Client: My target is an EfeO-type cupredoxin-like domain-containing protein from Nocardioides, possibly just one domain of it: MALICLVGAALSACGTDDGSDGGSDGDQGSEEPVVVQITFEDGEVEPNGDRIEVGAGQPIDFEITADEPGAIHIHSDPEEEITYEAGTRTFEIEIARPGVVEVESHNLDQVIVQLEVK

My starting antibody Fv is: VH: QVQLKESGPGLVAPSQSLSITCTVSGLSLTDNIFNWVRQPPGKGLEWLGMISILGSASYNSTLKSRLSISKDNSKSQIFLKMNSLQTIDDARYYCVRWRAVIPEEEYWGQGTLVTVSA VL: QAVVTQESALTTSPGETVTLTCRSSTGAVTTSNYANWVQEKPDHLFTGLIGATSNRFPGVPARFSGSLIGDKAALTITGAQTEDEAIYFCALVFNGQRVFGGGTKLTVL

How does it sit?

Consultant: Every structure and outcome here is computed, with nothing measured. Heavy and light chain residues take H: and L:, numbered sequentially along each chain; target residues have no prefix. CDR-H2 lies against Glu68, Pro69 and Asn107, while CDR-H3 reaches Glu104, His106 and Asp109. Both H:Arg99 and L:Arg98 form salt bridges with Asp109. This design is our initial reference, the best so far.

Client: Take glutamine in place of H:Ile53, whose backbone hydrogen-bonds to Asn107. How does that candidate compare?

Consultant: It is predicted to bind more weakly, and no reliable pose emerges. Glutamine keeps the same backbone, so perhaps the branched, nonpolar side chain helps position the loop.

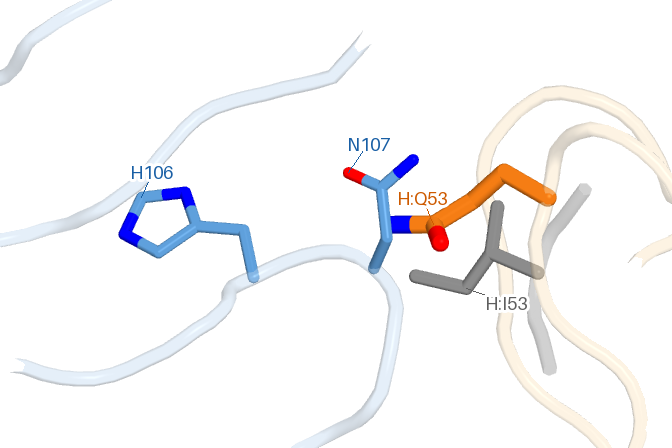
Glutamine in place of H:Ile53 near His106 and Asn107, with the old side chain gray, the new one orange and target residues blue. The close-ups each come from a single predicted structure, whose polar contacts are dashed; the discussion ignores those that don't recur across predictions.

Client: H:Ser52 in CDR-H2 touches and hydrogen-bonds to Asn107. Should I worry about tyrosine in its place?

Consultant: Yes, binding is predicted to worsen. The pose is uncertain, but a large ring probably cannot fit where serine's small hydroxyl sits.

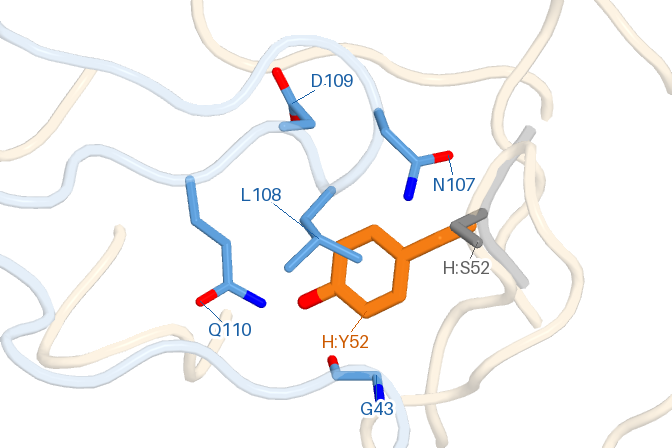
Tyrosine in place of H:Ser52, overlaid on the earlier pose near Asn107, Leu108 and Asp109.

Client: H:Arg99 bonds to Asp109 and the His106 backbone, and L:Asn95 in CDR-L3 rests against Asn48. Does histidine in place of H:Arg99, with aspartate in place of L:Asn95, strengthen binding?

Consultant: No, predicted binding weakens, without a dependable pose. Removing a positive charge and adding a negative one could each hurt on this acidic surface.

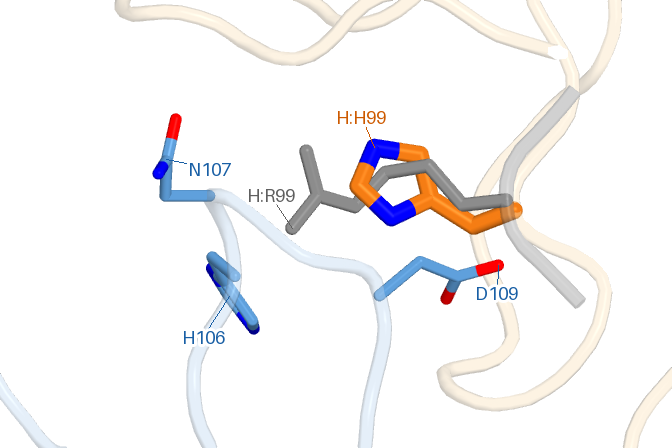
Histidine in place of H:Arg99 near His106, Asn107 and Asp109.

Client: H:Leu54 contacts Glu68, Pro69 and Asn107, with a backbone hydrogen bond to the last. Describe the candidate with methionine in its place.

Consultant: It is predicted to bind more tightly and becomes the reference. Methionine keeps Glu68 and Pro69 but loses Asn107, while H:Val101 gains contact with Gln110. Its flexibility may let the loops settle, though the contacts offer no clear explanation.

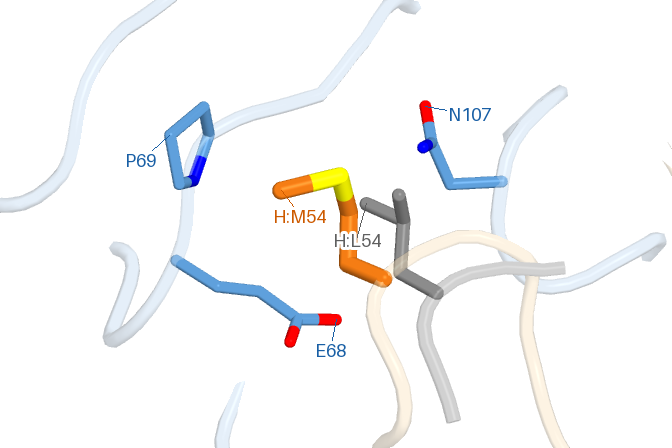
Methionine in place of H:Leu54 near Glu68, Pro69 and Asn107.

Client: H:Ser56 hydrogen-bonds to Glu68, and L:Gly96 only grazes Gln110. Might proline in place of H:Ser56, plus leucine in place of L:Gly96, wreck binding?

Consultant: Binding is expected to worsen, and the placement is unclear. Proline removes the hydroxyl and constrains the backbone, while leucine brings nonpolar bulk to a polar patch. Either could be responsible.

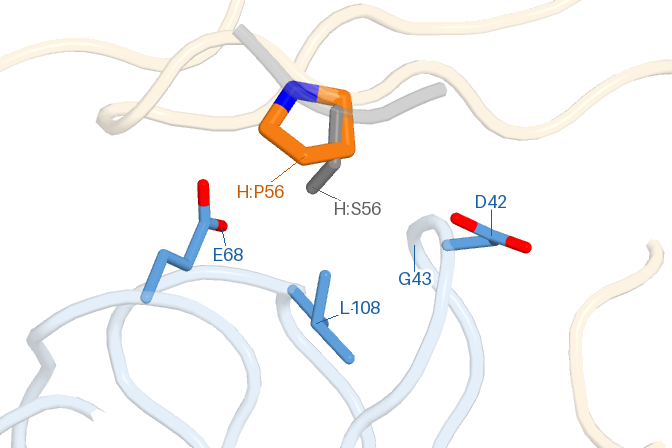
Proline in place of H:Ser56 near Asp42, Gly43, Glu68 and Leu108.

Client: H:Arg99 still holds His106 and Asp109; H:Ile102 touches Glu104 and bonds to Asp109 through its backbone. Does asparagine in place of H:Arg99, with leucine in place of H:Ile102, help?

Consultant: No, predicted binding gets much weaker, with no trustworthy pose. Asparagine lacks arginine's reach and charge, a likely cause, although leucine may contribute.

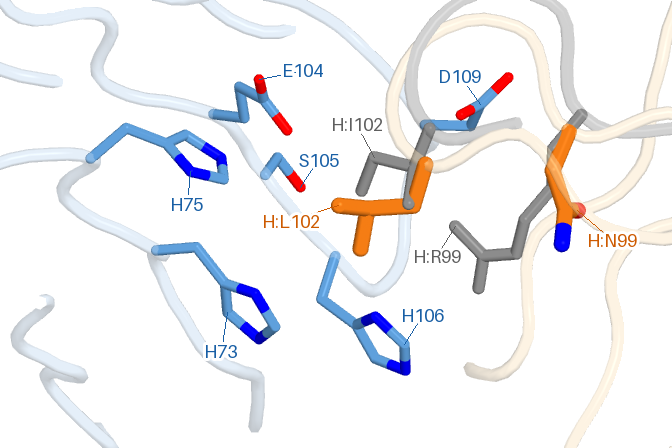
Asparagine in place of H:Arg99 and leucine in place of H:Ile102, overlaid on the earlier pose near Glu104, His106 and Asp109.

Client: Consider tyrosine in place of H:Ile102, beside Glu104 and Asp109, and arginine in place of L:Gly96, which skims Gln110. How does that compare?

Consultant: It is modelled to bind more tightly, so both mutations join the reference. Tyrosine lies against His75 and Glu104 and hydrogen-bonds to Glu102. Arginine contacts Gln110 and forms a salt bridge with Glu44. These gains apparently outweigh losses that include the salt bridge from H:Arg99 to Asp109, but neither mutation can be credited alone.

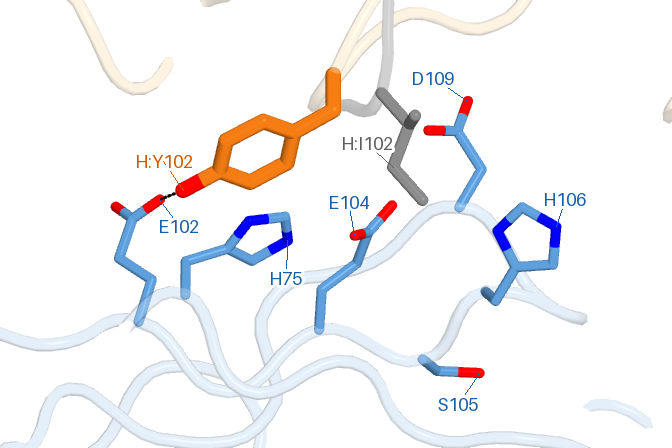
Tyrosine in place of H:Ile102 near His75, Glu102 and Glu104.

Client: In this reference, H:Met54 touches Glu68, Pro69 and Asn107, and L:Arg96 holds Glu44 and Gln110. Is asparagine in place of H:Met54, with tyrosine in place of L:Arg96, a concern?

Consultant: Yes, binding is predicted to weaken. Asparagine hydrogen-bonds to Glu68 and Asn107, and tyrosine to Asn48 and the Val45 backbone. Those bonds may not repay the lost Glu44 salt bridge and Pro69 packing, since polar groups must shed water to form them.

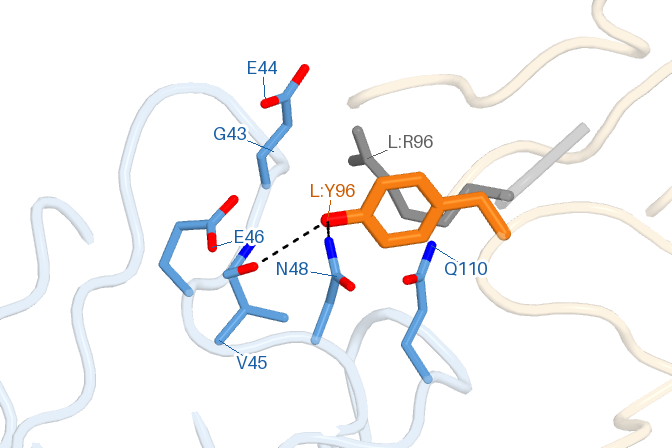
Tyrosine in place of L:Arg96 near Glu44, Val45, Asn48 and Gln110.

Client: H:Ser52 bonds to Asn107, and H:Tyr102 meets His75, Glu102 and Glu104. Does leucine in place of H:Ser52, with glutamine in place of H:Tyr102, strengthen binding?

Consultant: No, computed binding is far weaker. Leucine contacts Leu108 instead of Asn107. Glutamine keeps Glu104 and bonds to His73 and, through its backbone, Asp109, but loses His75 and Glu102. Giving up both the small hydroxyl and the ring probably costs more than these contacts return.

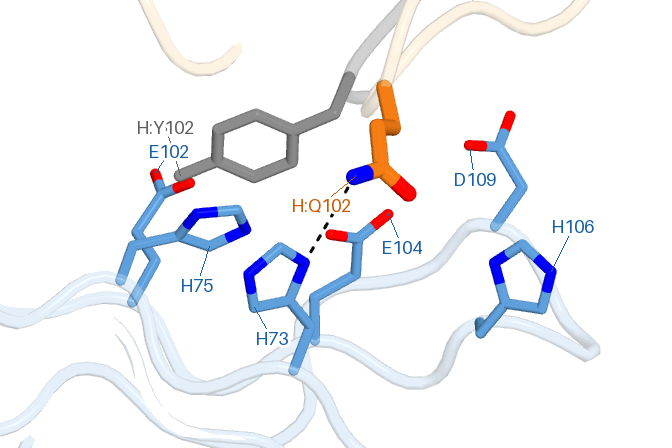
Glutamine in place of H:Tyr102 near His73, His75, Glu102 and Glu104.

Client: Describe arginine in place of H:Ser52, the partner of Asn107, together with serine in place of L:Arg96, the partner of Glu44 and Gln110.

Consultant: That candidate is predicted to bind far more weakly. Arginine bonds to Gln110 and the Leu108 backbone, but H:Ile53 loses its packing against His106 and Asn107, suggesting that the bulk displaces CDR-H2. Serine merely brushes Gln110 and cannot replace the salt bridge.

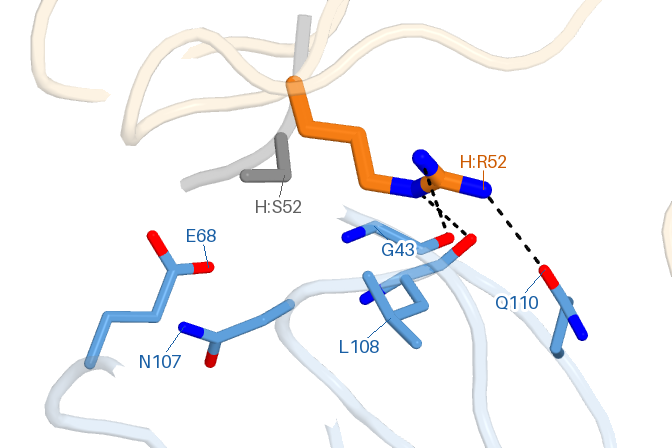
Arginine in place of H:Ser52 near Asn107, Leu108 and Gln110.

Client: H:Arg99 now forms a salt bridge with Glu104, hydrogen-bonds to His106 and touches Asp109. Should I worry about glycine in its place, plus threonine in place of H:Ser52 beside Asn107?

Consultant: Yes, binding is expected to fall sharply, and no convincing pose appears. Glycine removes the side chain behind that network. Threonine keeps a hydroxyl, but its own effect cannot be separated out.

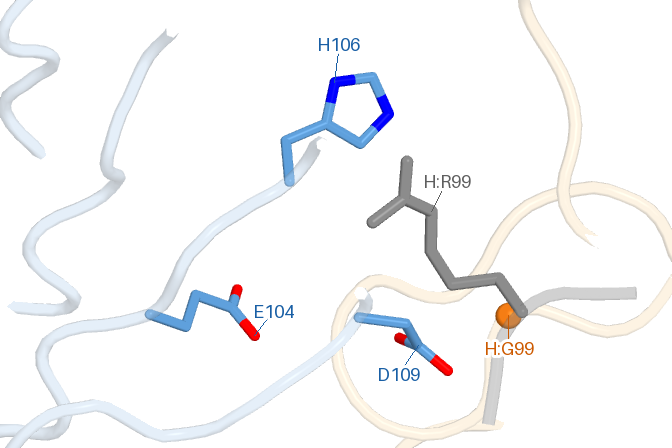
Glycine in place of H:Arg99 near Glu104, His106 and Asp109.

Client: Does glutamine alone in place of H:Arg99, amid Glu104, His106 and Asp109, strengthen binding?

Consultant: No, predicted binding is much weaker, with the pose unresolved. This isolates the position: glutamine can hydrogen-bond but is shorter and neutral, so arginine's charge and reach probably matter.

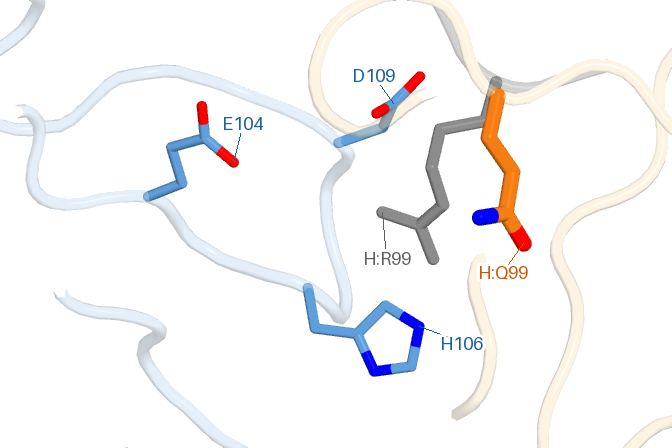
Glutamine in place of H:Arg99 near Glu104, His106 and Asp109.

Client: H:Ile33 in CDR-H1 rests on Asp109, and H:Tyr102 spans His75, Glu102 and Glu104. How does tryptophan in place of H:Ile33, with isoleucine in place of H:Tyr102, compare?

Consultant: It is modelled to bind far more weakly, without a credible pose. Tryptophan may crowd the space around Asp109, while isoleucine gives up tyrosine's ring and hydroxyl.

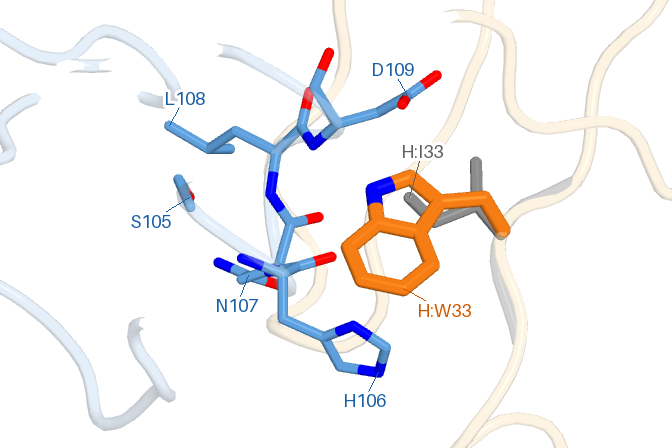
Tryptophan in place of H:Ile33, overlaid on the earlier pose near His106, Asn107 and Asp109.

Client: H:Met54 contacts Glu68, Pro69 and Asn107, and the H:Ala100 backbone bonds to Asp109. Could leucine in place of H:Met54, with valine in place of H:Ala100, wreck binding?

Consultant: No, it is predicted to enhance binding, and both mutations carry forward. Leucine keeps only Asn107, and valine retains the backbone bond. H:Arg99 regains its Asp109 salt bridge and H:Val101 reaches Val111, while L:Arg96 loses its Glu44 salt bridge and hydrogen-bonds to Gln110. Valine may steady CDR-H3, especially as methionine beat leucine earlier, but it is never tried alone.

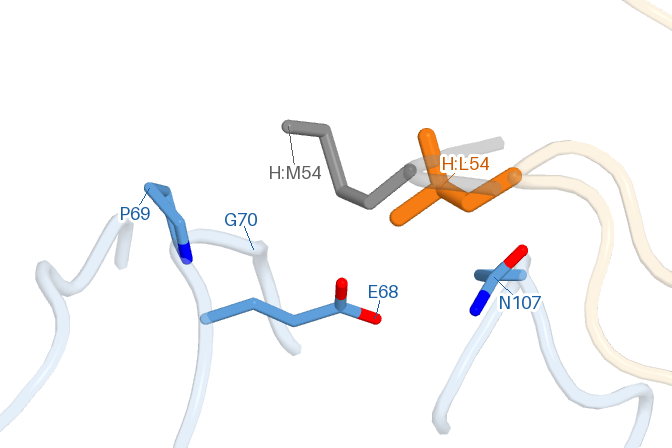
Leucine in place of H:Met54 near Glu68, Pro69 and Asn107.

Client: Which design comes out best?

Consultant: That last candidate: VH: QVQLKESGPGLVAPSQSLSITCTVSGLSLTDNIFNWVRQPPGKGLEWLGMISILGSASYNSTLKSRLSISKDNSKSQIFLKMNSLQTIDDARYYCVRWRVVYPEEEYWGQGTLVTVSA VL: QAVVTQESALTTSPGETVTLTCRSSTGAVTTSNYANWVQEKPDHLFTGLIGATSNRFPGVPARFSGSLIGDKAALTITGAQTEDEAIYFCALVFNRQRVFGGGTKLTVL

It differs from the start by H:Val100, H:Tyr102 and L:Arg96. Its predicted binding is far better, with moderate confidence in the interface.

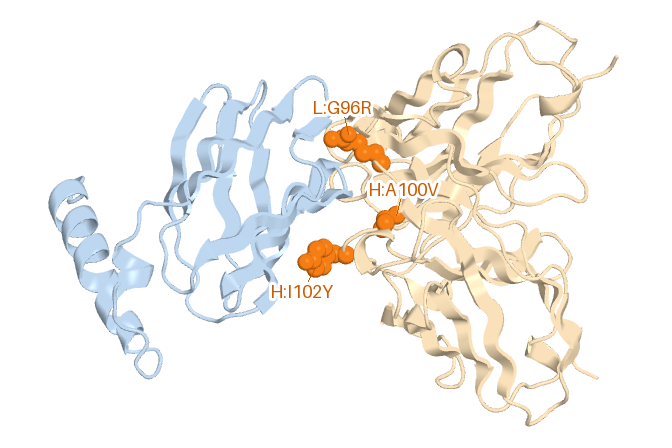
The final complex, with the target pale blue, the binder pale orange and side chains that differ from the start as orange spheres.

Client: What does this target want from a binder?

Consultant: The predictions favor positive charge facing its acidic residues. The clearest case is H:Arg99, which bridges Glu104 and Asp109 and bonds to His106. L:Arg98 also pairs with Asp109, and L:Arg96 ends up paired with Glu46. The backbones of H:Val100 and H:Val101 hold Asp109 too.

Around Asn107, they favor small, polar H:Ser52, branched H:Ile53 and nonpolar leucine or methionine at H:54. The ring and hydroxyl of H:Tyr102 suit His75, Glu104 and Glu102, though support for it and for L:Arg96 comes from paired mutations.

Avoid replacing H:Arg99, making H:53 polar or adding bulk at H:52. Less certainly, avoid tryptophan at H:33, proline at H:56 and aspartate at L:95.